# Minibinder variants against a DUF427 domain-containing protein

The target was a DUF427 domain-containing protein.

Target sequence: MKATWNGQIIARSSDTVVVEGNHYFPLESVRQEFLRPSDTHTVCPWKGTASYSTLEVGGERNPDAAWFYPEPKDAARQIRGRVAFWKGVQVQED

Starting binder sequence: GLSKEEREVLEFARRFLASQPKELQEAIAKHYSADRFARYVLGLVKALKDGKFEELLEKDPDFAMFRRIFAPIFKELKAALKALAKR

The two are predicted to dock like this:
């Protein structure tokens, strides 16, 4: 799987976990130089509290385009340490 | 524990899903158990009561994906949830 945005590969891995149609990439497969902090949080009905990062690529920003669950509920523990993408980030087979 | 109102919403969600065409139920089951579907519906009802339904769908990727997967029946679902939220 690969995630691309603004002409760059953000993450690439053959070891994604699919939950509810979203690919969760291992954190180590994500290019950290593109991530910026965000204070946004949301509560999922069964996964726990999501945290977010903003993508910045080539001086362009995509607010909250990456999300992750640092402390997932037990039912979602398989996505711990993983990152998913949305908001125009293209997620496709590599 | 769940409140009586929360249990009623979860039961409504299960019945709503079970009333759909079988091919749609099978497509949904690839992504959601019936329990998880019902929990998302509960979240949508709470958002309706708080006036935050569209905000939830725009700002939360789990709910955004939920709308996308359920797109064929989402208008019907939303109408039913609006009626339920008025109780």
């Amino acid at each position: 799987m690969k995630a691309t945005w603004n002409g760059q590969i953000i993450a690439r891995s053959s070891d994604t976990v699919v939950v509810e149609g979203n690919h969760y990439f291992p954190l180590e497969s994500v290019r950290q130089e593109f991530l910026r902090p965000s204070d946004t949080h949301t509560v999922c009905p069964w996964k726990g509290t999501a945290s977010y990062s903003t993508l910045e690529v080539g001086g362009e920003r995509n607010p909250d385009a990456a999300w992750f669950y640092p402390e997932p509920k037990d039912a979602a523990r398989q996505i711990r340490g993983r990152v998913a993408f949305w908001k125009g980030v293209q997620v496709q087979e590599d | 524990g769940l409140s009586k109102e929360e249990r009623e919403v979860l039961e409504f969600a299960r019945r709503f899903l079970a009333s759909q065409p079988k091919e749609l139920q099978e497509a949904i089951a690839k992504h959601y158990s019936a329990d998880r579907f019902a929990r998302y519906v509960l979240g949508l009802v709470k958002a309706l009561k708080d006036g935050k339904f569209e905000e939830l769908l725009e700002k939360d990727p789990d709910f955004a994906m939920f709308r996308r997967i359920f797109a064929p029946i989402f208008k019907e679902l939303k109408a039913a949830l609006k009626a339920l939220a008025k109780r």

All structures and outcomes below were predicted computationally, and none was measured in the laboratory.

## R36W

R36W underperformed the starting design, the initial baseline, by a wide margin in silico. Binder R36, in helix 3, had rested against target W46. The candidate could not be placed reliably on the target, so poor accommodation of the bulky indole was only a possible explanation.

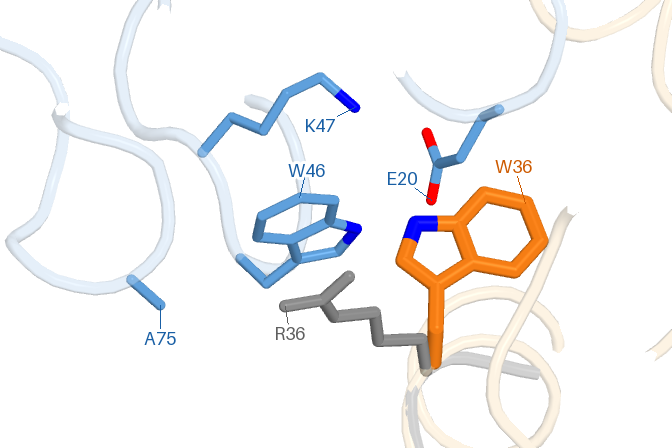
R36W laid onto the baseline pose, with the old side chain in gray, the new one in orange, and target E20, W46, K47 and A75 in blue. These views use one predicted model apiece and draw its polar contacts as dashes; the text counts only contacts that most of the models share.

## R36Y + F63L

R36Y + F63L was predicted to be very harmful. It replaced both the arginine against target W46 and the helix 5 phenylalanine against target P45. No dependable binding mode emerged, and the loss could not be apportioned between the substitutions.

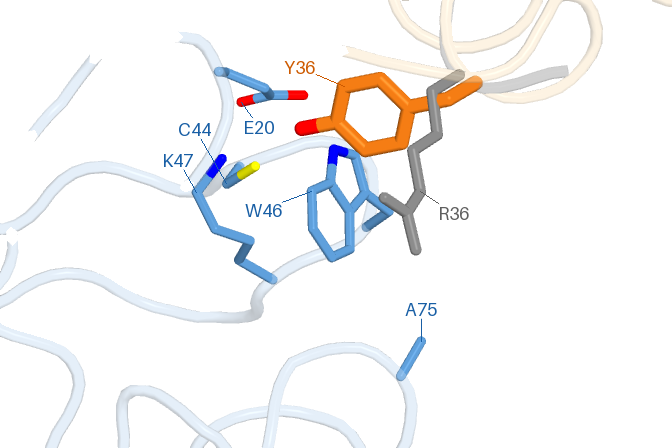
R36Y laid onto the baseline pose, with target E20, C44, W46, K47 and A75.

## F63N

With F63N alone, predicted binding was greatly reduced. The candidate's position was uncertain, but aromatic rings pack well against proline, and a small polar amide probably could not replace the phenyl ring on target P45.

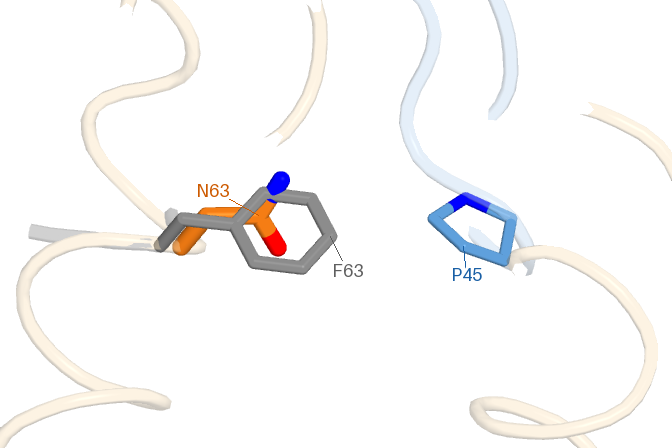
F63N beside target P45.

## F63I + A64I

F63I + A64I fell far below the baseline in silico. In helix 5, F63 had met target P45 and A64 had met target W86. Branched isoleucines may have fitted these rings poorly despite being hydrophobic, though no trustworthy complex was available to show it.

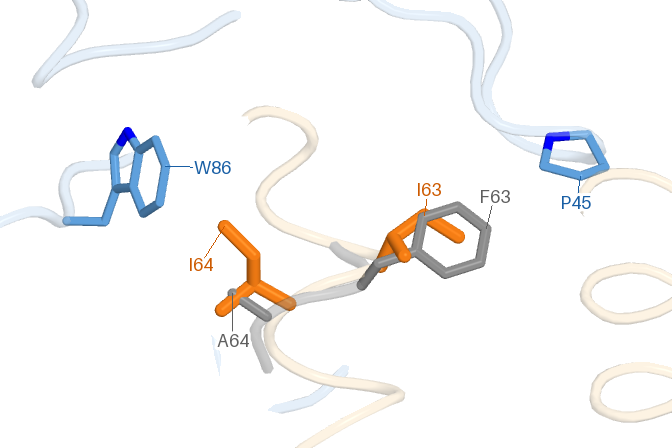
F63I and A64I with target P45 and W86.

## R36E + P61I

Predicted binding was reduced by R36E + P61I. One substitution reversed the charge beside target W46, and the other removed the helix 5 proline nestled against target Y52, W67 and W86. Either could have mattered, and the new contacts were unresolved. The starting design remained the baseline.

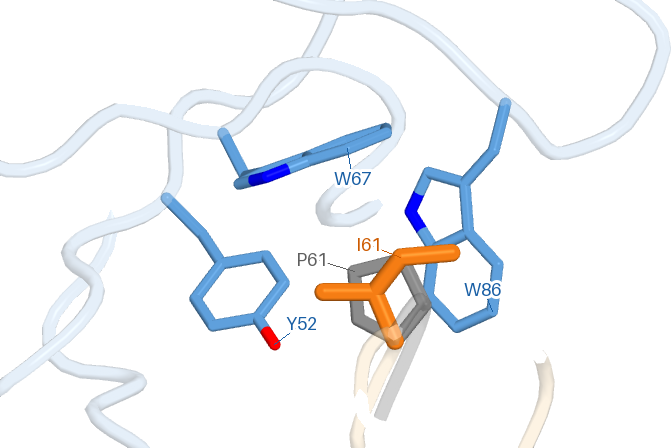
P61I with target Y52, W67 and W86.

## R39L + D60N

R39L + D60N strongly outperformed the baseline in silico. Binder loop residue D60 had only grazed target T42, V43, Y52 and W86, whereas N60 hydrogen-bonded to the V43 backbone. Unlike a charged aspartate, an asparagine side chain can donate a hydrogen bond, which may have suited this spot.

In helix 3, position 39 made only marginal contact with target P45 and W46 before and after, while neighbouring Y40 gained a hydrogen bond to target W46. Neither substitution was tested alone, and both were carried forward.

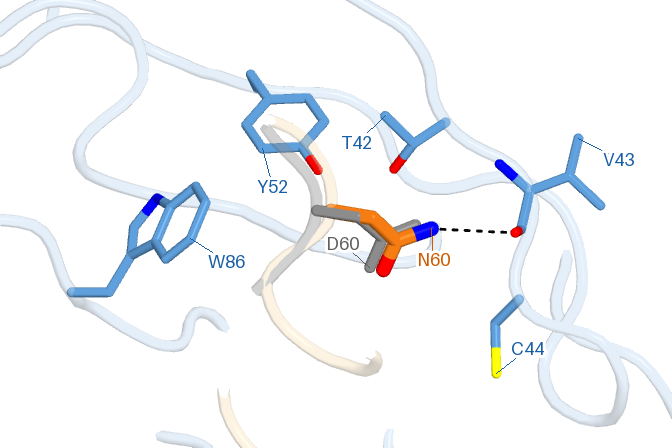
D60N with target T42, V43, C44, Y52 and W86.

## R36I + N60H

R36I + N60H sharply reduced predicted binding relative to the new baseline. I36 still lay against target W46. H60 kept the hydrogen bond to the target V43 backbone and added packing against T42, V43 and C44. These contacts did not explain the loss.

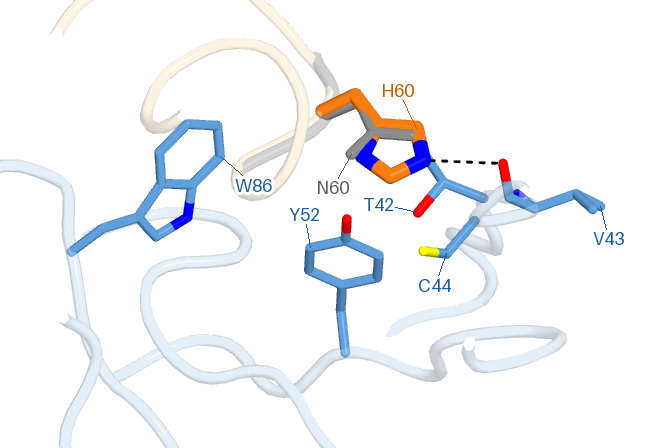
N60H with target T42, V43, C44, Y52 and W86.

## H31N + R36I

The H31N + R36I candidate underperformed badly in silico. Like H31 in helix 2, N31 touched target E20 and hydrogen-bonded to the G21 backbone, and I36 retained contact with target W46. The contacts offered no clear cause. R36I was shared with the previous candidate, which made it a suspect without isolating it.

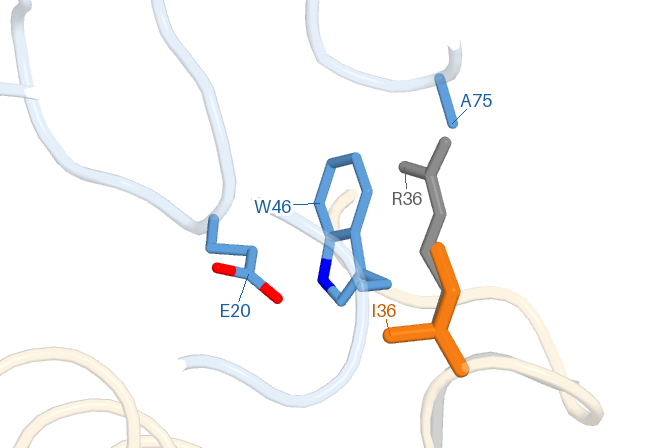
R36I with target E20, W46 and A75.

## I28F + I69N

I28F + I69N was predicted to be helpful. Position 28, in helix 2, had no persistent target contact with either side chain. In helix 5, I69 had only brushed target E20, while N69 hydrogen-bonded to its backbone. A polar amide may have suited that backbone better, but an effect of F28 within the binder was also possible. Both substitutions joined the baseline.

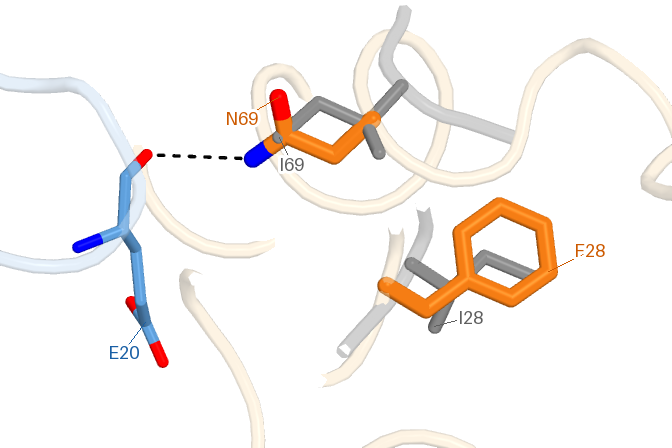
I69N and I28F, shown with target E20.

## Y40V + M65T

Predicted binding dropped steeply with Y40V + M65T. Binder Y40 had hydrogen-bonded to target E20, W46 and K47 and packed against E20, C44, P45 and W46. Valine, lacking both ring and hydroxyl, kept no lasting contact.

In helix 5, M65 had leaned on target N22, whereas T65 hydrogen-bonded to it and touched E20. New hydrogen bonds also ran from binder Y32 to target E20, and from binder R68 to target N22 and the E20 backbone. Losing the tyrosine probably outweighed these gains, although Y40V was not tested separately.

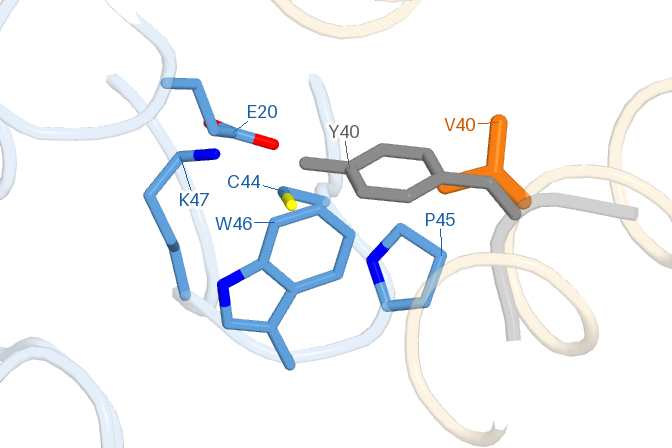
Y40V with target E20, C44, P45, W46 and K47.

## Q25L + N69S

Q25L + N69S left predicted binding essentially unchanged and was not carried forward. Position 25, in helix 2, had no consistent target contact in either form. S69 lost the hydrogen bond to the target E20 backbone, and the packing of binder L39 on target P45 and binder M65 on target N22 also disappeared. This suggested that the N69 bond was dispensable, unless L25 compensated indirectly.

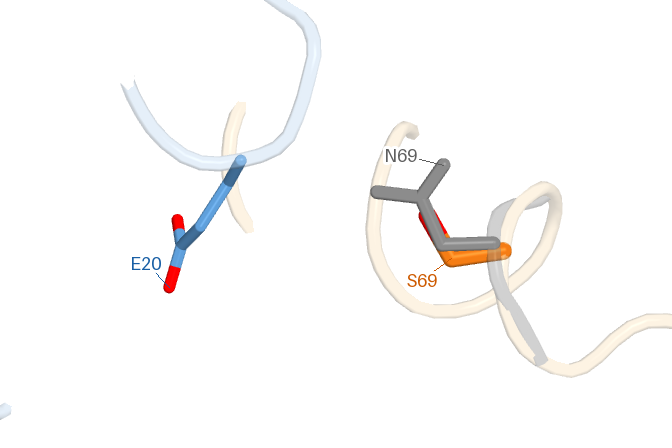
N69S near target E20.

## Y32R + P61F

Y32R + P61F was predicted to be highly harmful. Binder loop residue Y32 had packed against target E20, and R32 added a salt bridge to that contact. F61 retained the proline's partners, target Y52, W67 and W86, and hydrogen-bonded to Y52 through its own backbone. However, binder H31 lost its packing against E20.

The contacts did little to explain so large a decline. One possibility was that compact, rigid proline shaped the beginning of helix 5 in a way phenylalanine could not.

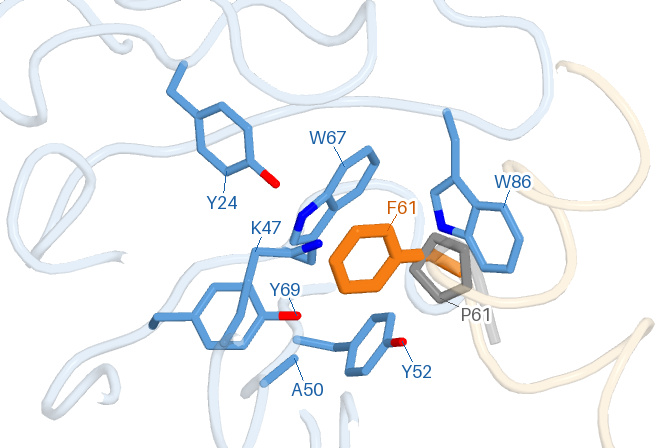
P61F with target residues including Y52, W67, Y69 and W86.

## R36F

On its own, R36F underperformed the baseline in silico. Phenylalanine preserved contact with target W46, and binder R68 gained a hydrogen bond to target N22, so no missing contact accounted for the result. Arginine's charge or flexible reach may have suited the site better than an aromatic ring.

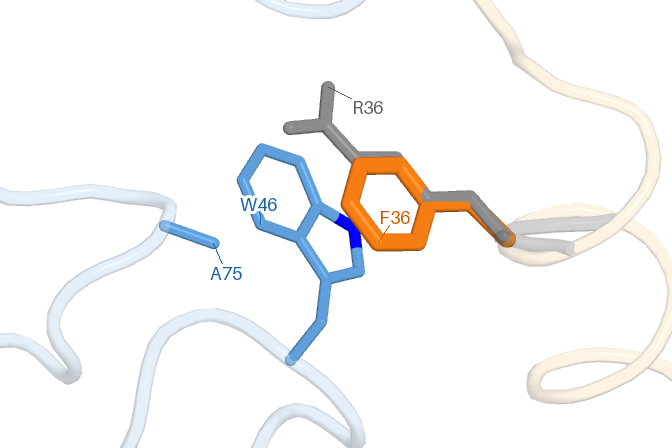
R36F with target W46 and A75.

## R36K + L39V

R36K + L39V lowered predicted binding. K36 still met target W46, and V39, like L39, met target P45. Both replacements were shorter and may have packed less snugly. Keeping a positive charge at position 36 did not protect this candidate, although the valine could have been responsible.

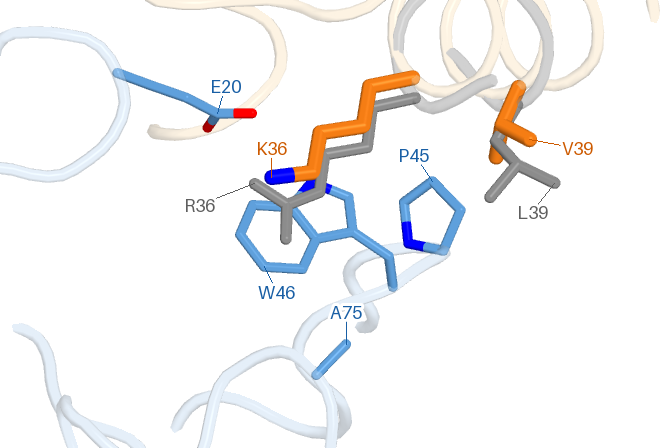
R36K and L39V with target E20, P45, W46 and A75.

## M65S

M65S improved predicted binding and entered the baseline. Where methionine had simply packed against target N22, serine hydrogen-bonded to it, and binder R68 gained a hydrogen bond to N22 as well. The benefit belonged to this single substitution, plausibly because a small hydroxyl side chain matched the target's amide and left room for R68.

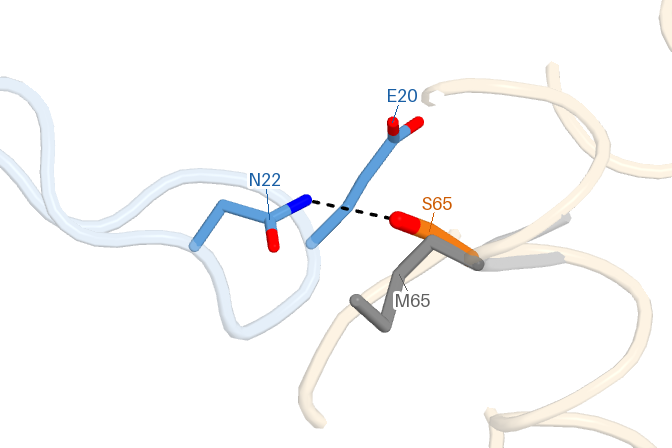
M65S with target E20 and N22.

## F63L + S65H

F63L + S65H greatly underperformed the updated baseline in silico. L63 no longer held the phenylalanine's contact with target P45. H65 kept the hydrogen bond to target N22 and added packing against N22 and W67. Elsewhere, hydrogen bonds were lost between the binder E58 backbone and target K87, and between binder N60 and the target V43 backbone. The outcome was consistent with a need for F63, though the larger histidine could also have displaced the binder.

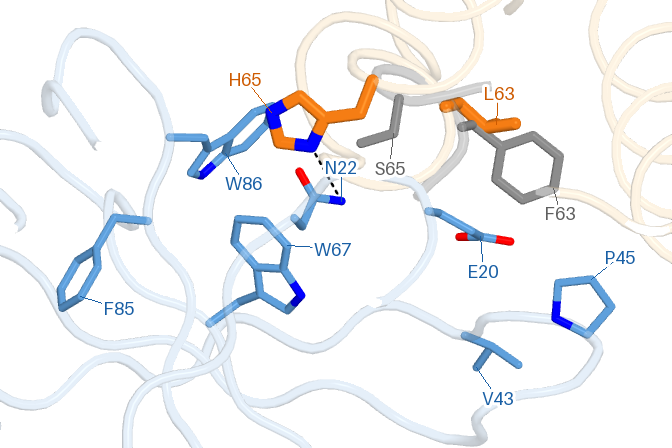
S65H and F63L with target residues including N22, V43, P45 and W67.

## I28F + R39L + D60N + M65S + I69N

The best design overall was the M65S candidate, which carried I28F + R39L + D60N + M65S + I69N. It far outperformed the starting design in silico, and its interface was modelled with confidence.

Final binder sequence: GLSKEEREVLEFARRFLASQPKELQEAFAKHYSADRFALYVLGLVKALKDGKFEELLEKNPDFASFRRNFAPIFKELKAALKALAKR

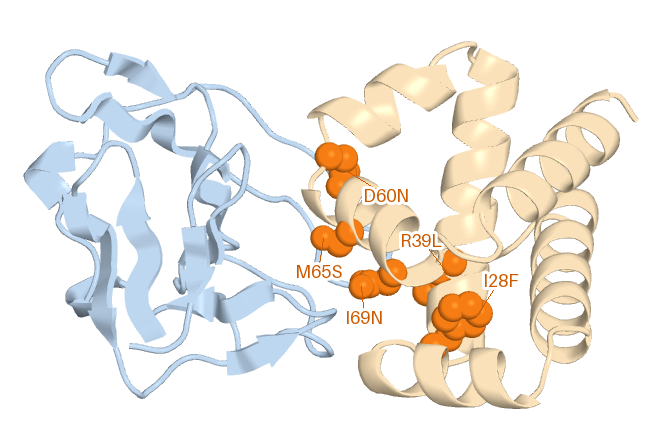
The final complex, with the target in pale blue, the binder in pale orange and the side chains that differ from the start as orange spheres.

The predictions favored a binder that covered target P45 and W46 with R36, L39, Y40 and F63. Tyrosine at position 40 combined ring packing with hydrogen bonds to target E20, W46 and K47. Every candidate that replaced R36 or F63 underperformed, including single substitutions at each. Compact P61 against target Y52, W67 and W86, and A64 against W86, also appeared preferable, though their replacements were only tested in pairs.

Around this core, the predictions favored small, neutral hydrogen-bonding residues: S65 for target N22, N60 for the target V43 backbone and, less certainly, N69 for the target E20 backbone. Binder H31 and Y32 packed against E20. Binder D62, which was never varied, formed a salt bridge with target K47 and a hydrogen bond with target Y69, despite lying near the like charge of E20.

The predictions argued against aromatic or shorter replacements at binder position 36, removing the rings at 40 and 63, and adding bulk at 61 and 64. They also cautioned against judging a design by added contacts, since several candidates gained hydrogen bonds, packing or a salt bridge while their predicted binding fell.